Antibody Fv variants against an Agenet domain-containing protein

The target was an Agenet domain-containing protein from Actinomycetes, possibly a single domain of it. The site was a surface of strands and adjoining loops, with a mix of charged, polar and hydrophobic side chains.

Target sequence: MGNVVWLRPPEEEGPAPGRACLVHSEDEWWEGTVVWEEARRADGLWWGTVTYRKGGWVLTEVHSQHDLRAR

Starting Fv: VH: QVQLVQSGAEVKKPGASVKVSCKASGYTFTDYLINWVRQATGQGLEWMGWMQIKYPAVGYAQKFQGRVTMTRNTSISTAYMELSSLRSEDTAVYYCARNGQDSPRYMRHDMDVWGQGTTVTVSS VL: QSVLTQPPSVSAAPGQKVTISCSGSSSNIGNSQVYWYQQLPGTAPKLLIYSNNKRASGIPDRFSGSKSGTSATLGITGLQTGDEADYYCGTVEWGTIYYWVFGGGTKLTVL

The predicted pose of the binder on its target:
Amino acid sequence: MGNVVWLRPPEEEGPAPGRACLVHSEDEWWEGTVVWEEARRADGLWWGTVTYRKGGWVLTEVHSQHDLRAR
Amino acid sequence: QVQLVQSGAEVKKPGASVKVSCKASGYTFTDYLINWVRQATGQGLEWMGWMQIKYPAVGYAQKFQGRVTMTRNTSISTAYMELSSLRSEDTAVYYCARNGQDSPRYMRHDMDVWGQGTTVTVSS
Amino acid sequence: QSVLTQPPSVSAAPGQKVTISCSGSSSNIGNSQVYWYQQLPGTAPKLLIYSNNKRASGIPDRFSGSKSGTSATLGITGLQTGDEADYYCGTVEWGTIYYWVFGGGTKLTVL
Repeated sequence: MGNVVWLRPPEEEGPAPGRACLVHSEDEWWEGTVVWEEARRADGLWWGTVTYRKGGWVLTEVHSQHDLRAR
Repeated sequence: QVQLVQSGAEVKKPGASVKVSCKASGYTFTDYLINWVRQATGQGLEWMGWMQIKYPAVGYAQKFQGRVTMTRNTSISTAYMELSSLRSEDTAVYYCARNGQDSPRYMRHDMDVWGQGTTVTVSS
Repeated sequence: QSVLTQPPSVSAAPGQKVTISCSGSSSNIGNSQVYWYQQLPGTAPKLLIYSNNKRASGIPDRFSGSKSGTSATLGITGLQTGDEADYYCGTVEWGTIYYWVFGGGTKLTVL
């Protein structure tokens, strides 16, 4: 998987229920659900609050679009 | 002293909207998430959704998607929950609650500080 | 109705021990951490236990939590009349879309 298609929110939709994604965390890709921030940050990127499952735990982290892929 | 103080009781007719406020004090409001939870009389707790404050983002429970709007005003450290198209089954006490934190990156899902609750009565 | 099942009530005398169960499934308790809340009559809920077994700030050690398989348990020892309250378990429901869920609540009566 050398090529990454950046996941970003639809242009005209405001906040939505969580969306399926793969998230890069701790050097691995995990299946998760992203809730996007309402606008790009000053760095020009979309950021989202991502929830994913790891080893009997549900974790919630903030990630930029660079850490996210479609699934 | 960390505190969430909510607006006063509301009485509404079916079809109206209600907007409940939740004013935070004693901590950095923008560093935490705010949840909204409701409880009908004699019933259990029902999660409605959460809001990330600093860079605004919302996650609504599916049951309320399309009827709930969560907003905030960071200059007065206040979160808001608005519920539209009210019906009698929306009669409940509405709570705001912040998440706890273990670190700036990792958010807990617990609700470590709660507001006092706001009673909303919907009657025809 | 609740995704997480709790007994509707439990009771014991002052000084005794009680346990409150919370039964779920692999889509919640089996793969997610459990939280416990106390709601004294006429008040907002208060966090007791987070992350399965950790006590919230100011909670005495006679309150304990545990989780095994798809079930969780709140233990209370040295019961006091001030412990009379409703107790709720909660967790994140995991699936294609996840959401926060609460148990139906357990009313604890102290004698």

Binder residues are marked HC (heavy chain) or LC (light chain) and numbered sequentially along each chain; unmarked residues belong to the target. All structures and binding effects were computed, and confirming them would take experiments. Each mutant was made from and compared with the working design, the best one so far.

Swapping in HC Y55R and LC S32L left a much weaker predicted binder than the start. HC Tyr55, in CDR-H2, had rested against Glu37 and Arg41, while LC Ser32, in CDR-L1, had shared a backbone hydrogen bond with Gly56. The mutant could not be placed reliably. An arginine beside Arg41 may have been repelled, but the two changes could not be separated.

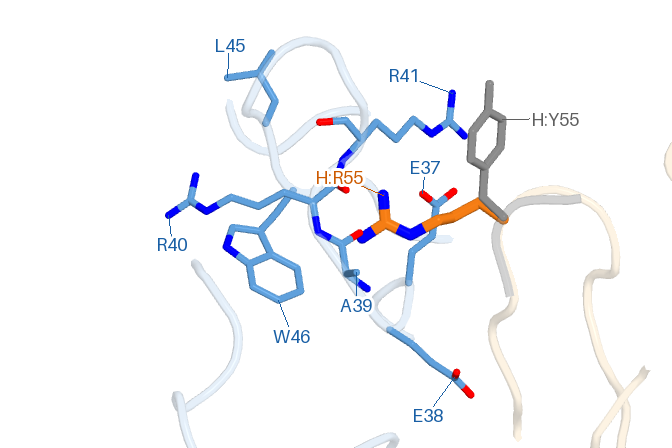
HC Y55R overlaid on the earlier pose near Glu37 and Arg41, with the old side chain gray, the new one orange and target residues blue. Dashes in these pictures mark polar contacts in a single prediction; the text counts only contacts that most of the models share.

Benchmarked against the working design, HC H109L ranked lower for predicted binding. The CDR-H3 histidine had touched Val58 and Thr60 and hydrogen-bonded to the latter. No dependable pose emerged, but a leucine side chain cannot make that bond, which may explain the loss.

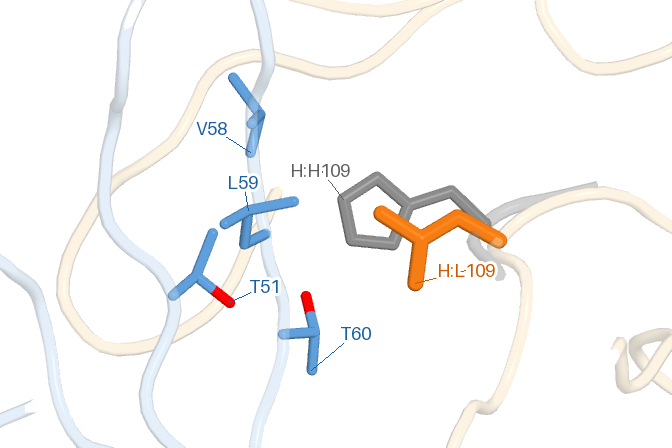
HC H109L overlaid on the earlier pose near Val58 and Thr60.

Relative to the working design, LC S32M was predicted to bind worse. The serine's bond to Gly56 had used backbone atoms, which methionine also has. The mutant's placement was uncertain, but a long side chain may have fitted poorly where the backbones came so close.

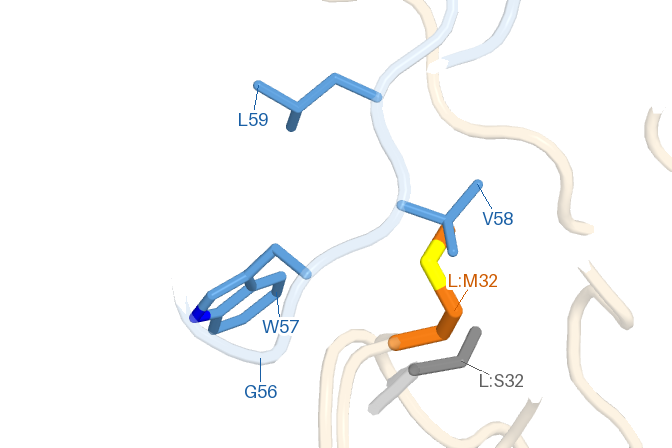
LC S32M overlaid on the earlier pose beside Gly56, Trp57 and Val58.

When given HC A57K, the binder was predicted to bind far less strongly. The small CDR-H2 alanine had sat against Glu37, and the mutant had no trustworthy pose. Although lysine would complement that acid's charge, there may have been no room for it.

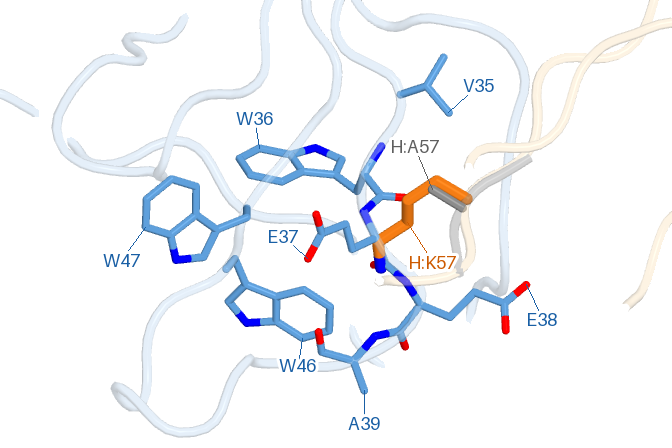
HC A57K overlaid on the earlier pose near Val35, Glu37 and Glu38.

HC W50S, HC M107L and HC H109S, applied together, yielded a much looser predicted binder. HC Trp50 had only grazed Thr49, whereas HC Met107 had paired its backbone with Thr60 and HC His109 had hydrogen-bonded to the same residue. Replacing two rings with serines may have removed packing, though no reliable model showed which change mattered.

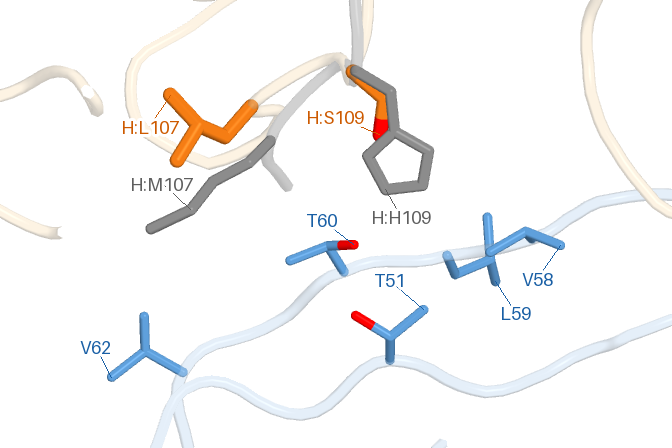
HC M107L and HC H109S overlaid on the earlier pose near Val58, Thr60 and Val62.

Introducing HC Y55E, LC S32V and LC Y98L gave a weaker binder in the prediction. HC Tyr55 had lain against Glu37 and Arg41, LC Ser32 had bonded to Gly56, and LC Tyr98 had touched Thr51. The new contacts were unresolved, leaving repulsion between the added glutamate and Glu37 as one possible cause.

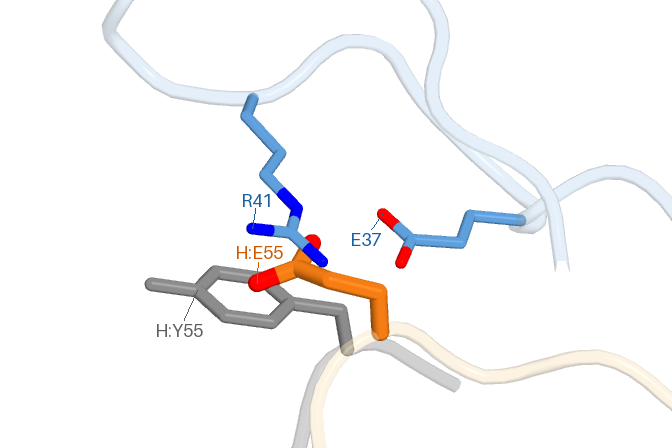
HC Y55E overlaid on the earlier pose beside Glu37 and Arg41.

The mutant with HC R108E and HC H109I ranked below the working design for computed binding. HC Arg108 had made no stable target contact, while isoleucine could not reproduce the side-chain hydrogen bonding of HC His109. That fitted the earlier results at this position, but the pose was uncertain and the charge reversal could also have contributed.

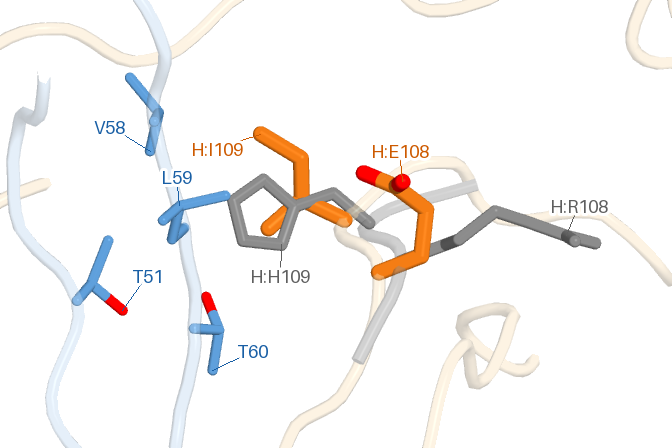
HC H109I and HC R108E with Thr51, Val58, Leu59 and Thr60.

Compared with the working design, HC M107I was predicted to bind far better. Both residues packed against Thr60 and paired with its backbone, and the only new contact was elsewhere, from the LC Ser27 backbone to Arg53. The contacts did not account for so large a gain. Being beta-branched, isoleucine may have steadied CDR-H3 in the extended shape that suits pairing with a strand. This mutant became the working design.

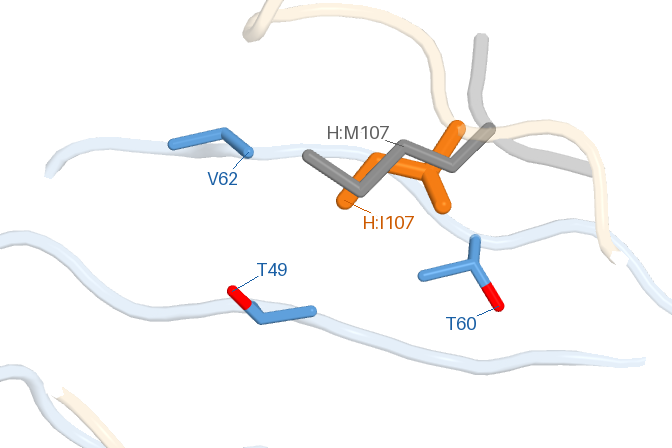
HC M107I beside Thr49, Thr60 and Val62.

With HC A57V, LC G95N and LC I97N, the binder was expected to bind less strongly. HC Val57 reached Val35 as well as Glu37, and LC Asn95, like the glycine, made no steady contact. LC Asn97 replaced glancing contacts with packing on Thr33 and Val35 and hydrogen bonds to Thr51 and the Thr49 backbone. However, HC Trp50 left Val35, HC Pro56 lost its backbone bond with Glu38, and LC Ser27 let go of Arg53. These losses may have outweighed the additions.

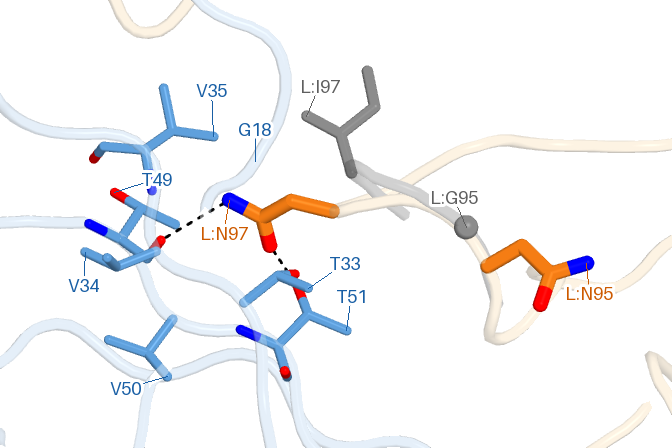
LC I97N and LC G95N with Thr33, Val35, Thr49 and Thr51.

HC R105E and LC S32E together yielded a much looser modelled binder. HC Glu105 kept the arginine's backbone bond with Val62. LC Glu32 touched Val58 instead of bonding to Gly56, and the LC Ser27 bond to Arg53 disappeared. The shift toward negative charge plausibly suited this glutamate-rich site poorly.

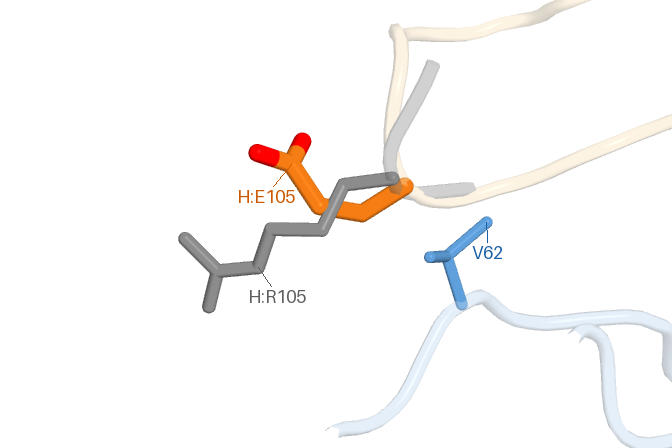
HC R105E beside Val62.

Swapping in LC S32H and LC W94G left a far weaker predicted binder. LC Ser32 had bonded to Gly56, and LC Trp94, in CDR-L3, had leaned on Arg53. No convincing pose was found. Added bulk at the first position or lost packing at the second could have been responsible.

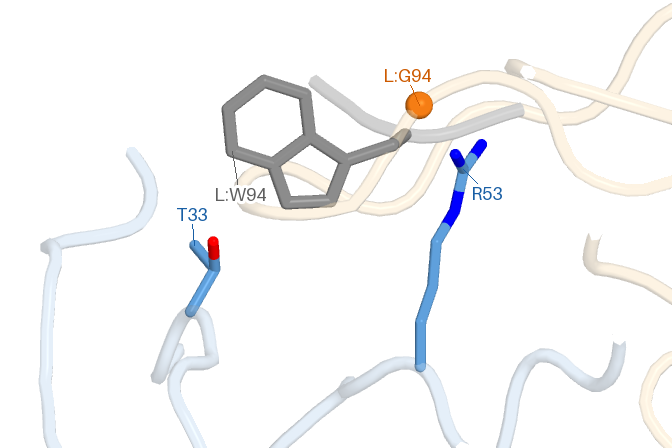
LC W94G overlaid on the earlier pose near Thr33 and Arg53.

Set against the working design, HC I107L with LC S51G ranked lower for predicted binding. Leucine kept the Thr60 contacts, but glycine gave up most of the CDR-L2 serine's contact with Trp57. Elsewhere, HC Arg105 gained a bond to His63 and LC Ser32 met Val58, while LC Ser27 lost Arg53. The result fitted a preference for beta-branching at HC position 107, although the glycine could equally have caused it.

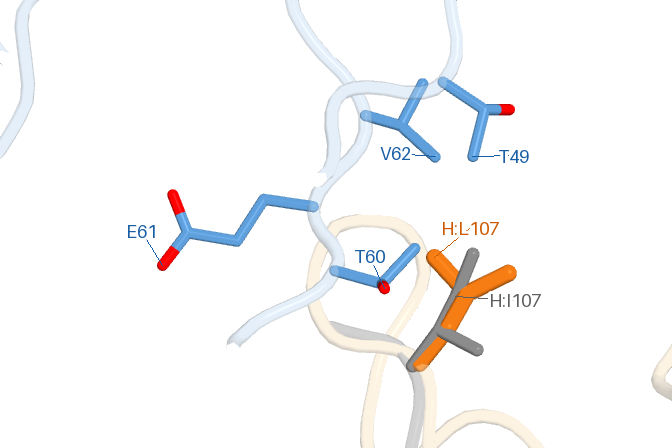
HC I107L beside Thr49, Thr60, Glu61 and Val62.

Relative to the working design, the mutant with HC Y106R, LC W94I and LC Y98A was expected to bind better. HC Tyr106 had simply rested on Glu61, whereas arginine added salt bridges to both Glu26 and Glu61. LC Ile94 touched Thr33, Thr51, Tyr52 and Val58 besides Arg53, the tryptophan's partner, and LC Ala98 retained contact with Thr51. The LC Asn31 backbone also bonded to Arg53, LC Ser32 met Val58 and LC Thr96 met Pro17. Charge pairing and a closer fit of the slimmer CDR-L3 may both have helped, and all three changes were carried forward.

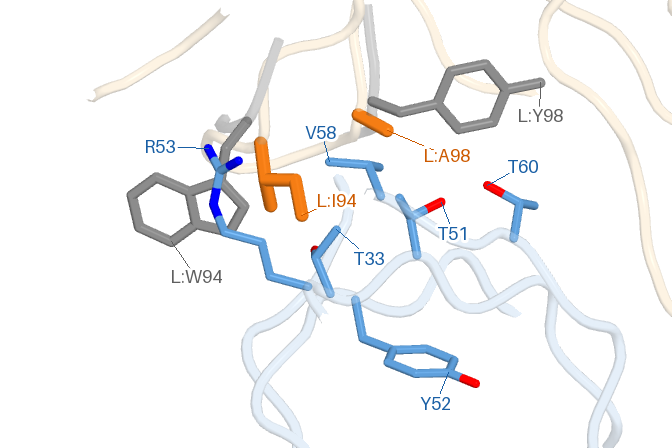
LC W94I and LC Y98A with Thr33, Thr51, Tyr52, Arg53 and Val58.

When given HC R105Y, LC N31S and LC I97S, the binder was predicted to bind about as strongly as before. HC Tyr105 kept the Trp47 contact and the Val62 backbone bond, and added packing on Val62. LC Ser31 still touched Arg53 without the backbone bond, and LC Ser97 kept Pro17 but lost Val35. With further shifts in the light chain, gains and losses may have cancelled. The changes were not kept.

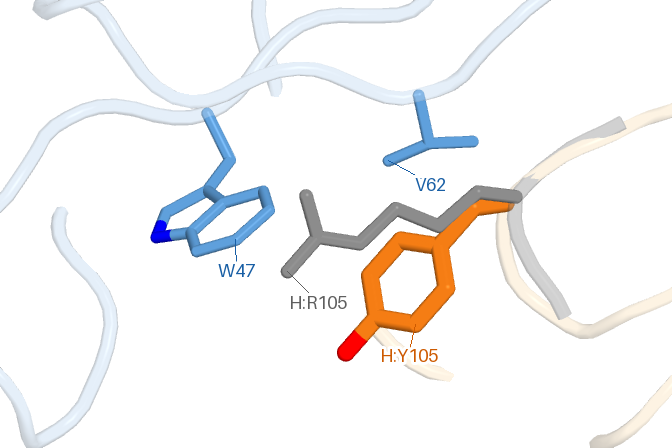
HC R105Y beside Trp47 and Val62.

HC V58R and LC N31S, applied to the working design, yielded a tighter predicted binder. HC Val58 had only brushed Ala16 and Val35, while the longer, positive arginine formed a salt bridge with Glu38. LC Ser31 kept the asparagine's contacts with Arg53 and added a hydrogen bond. These gains apparently outweighed losing the LC Ser32 bond to Gly56 and some HC packing on Glu38 and Pro15. Neither change was tested alone, and both were carried forward.

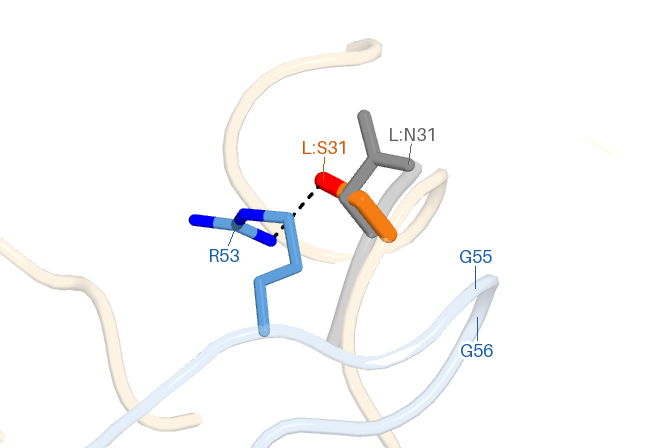
LC N31S near Arg53, Gly55 and Gly56.

Introducing HC R58K, LC S31G and LC T96G left a weaker computed binder. Lysine preserved the Glu38 salt bridge, but LC Gly31 held Arg53 only through its backbone, and LC Gly96 lost the threonine's packing on Gly18 and backbone bond to Thr33. Neighboring CDR-L3 residues also lost packing, despite some gains in other loops. The glycines may have cost both contact and loop rigidity.

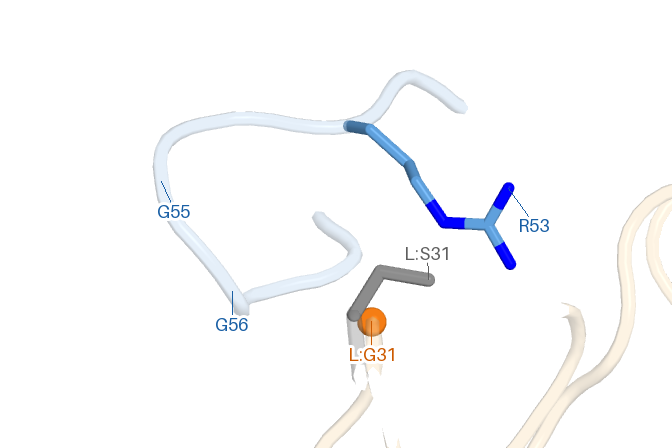
LC S31G near Arg53, Gly55 and Gly56.

Benchmarked against the working design, LC S51M ranked about equally for predicted binding. Methionine lay against Trp57 as serine had, and the LC Ser27 backbone gained a bond to Arg53. The larger hydrophobic side chain seemed to offer no advantage, and serine was retained.

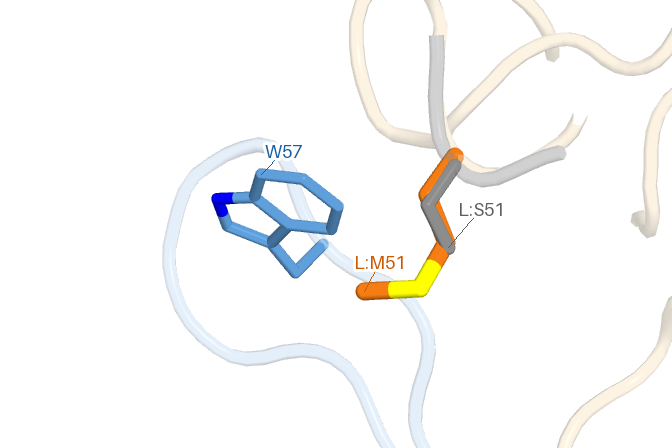
LC S51M beside Trp57.

Compared with the working design, LC S31G with LC G95P was predicted to bind worse. LC Gly31 lost the serine's hydrogen bonds to Arg53 and only skimmed the surface. LC Pro95 made no lasting contact where glycine had grazed Thr33. HC Arg58 and HC Tyr60 picked up Pro15, but LC Ile94 lost Tyr52 and LC Thr96 lost Gly18 and Thr33, suggesting that proline may have distorted CDR-L3.

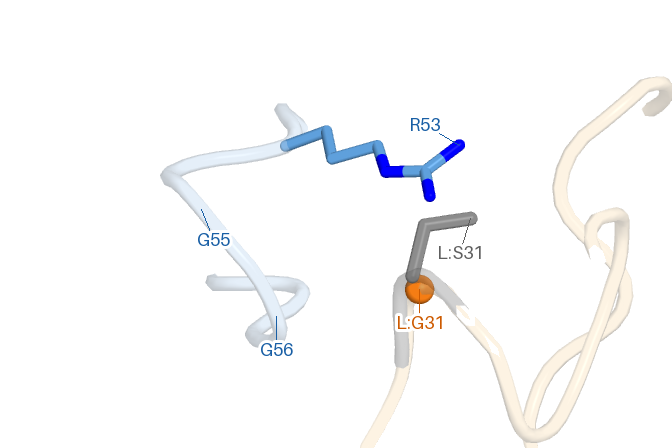
LC S31G with Arg53, Gly55 and Gly56.

The best design overall carried HC V58R, HC Y106R, HC M107I, LC N31S, LC W94I and LC Y98A. It was predicted to bind far better than the start, with a confidently modelled interface.

Final Fv: VH: QVQLVQSGAEVKKPGASVKVSCKASGYTFTDYLINWVRQATGQGLEWMGWMQIKYPARGYAQKFQGRVTMTRNTSISTAYMELSSLRSEDTAVYYCARNGQDSPRRIRHDMDVWGQGTTVTVSS VL: QSVLTQPPSVSAAPGQKVTISCSGSSSNIGSSQVYWYQQLPGTAPKLLIYSNNKRASGIPDRFSGSKSGTSATLGITGLQTGDEADYYCGTVEIGTIAYWVFGGGTKLTVL

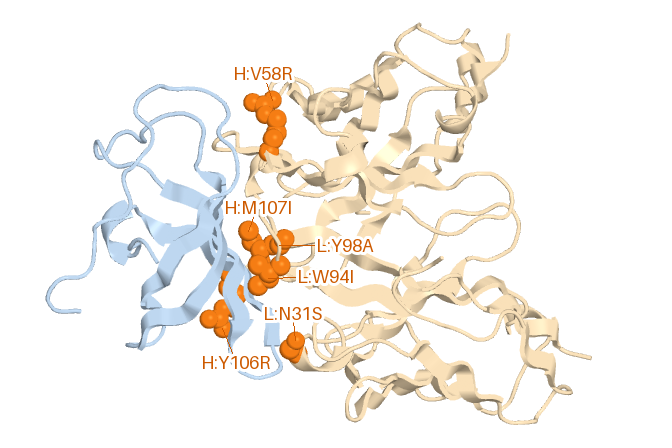
The whole final complex, with the target pale blue, the binder pale orange and side chains that differ from the start as orange spheres.

The predictions favored a CDR-H3 that paired its backbone with Thr60 and Val62, with isoleucine at HC 107, the only gain traced to a single change, and a hydrogen-bonding histidine at HC 109. On evidence from combined changes, they also favored arginines at HC 106 and HC 58 facing the target's glutamates, and aromatics retained at HC 50 and HC 55. In the light chain, the preferred combination had serine at LC 31 bonding to Arg53, isoleucine at LC 94 packing across the strands, threonine at LC 96 and a small residue at LC 98.

The predictions disfavored larger side chains at HC 57 and LC 32 and every replacement tried for HC His109. Mutants that added glutamates, or put glycine in place of a contacting side chain, were also predicted to bind worse, though each carried more than one change.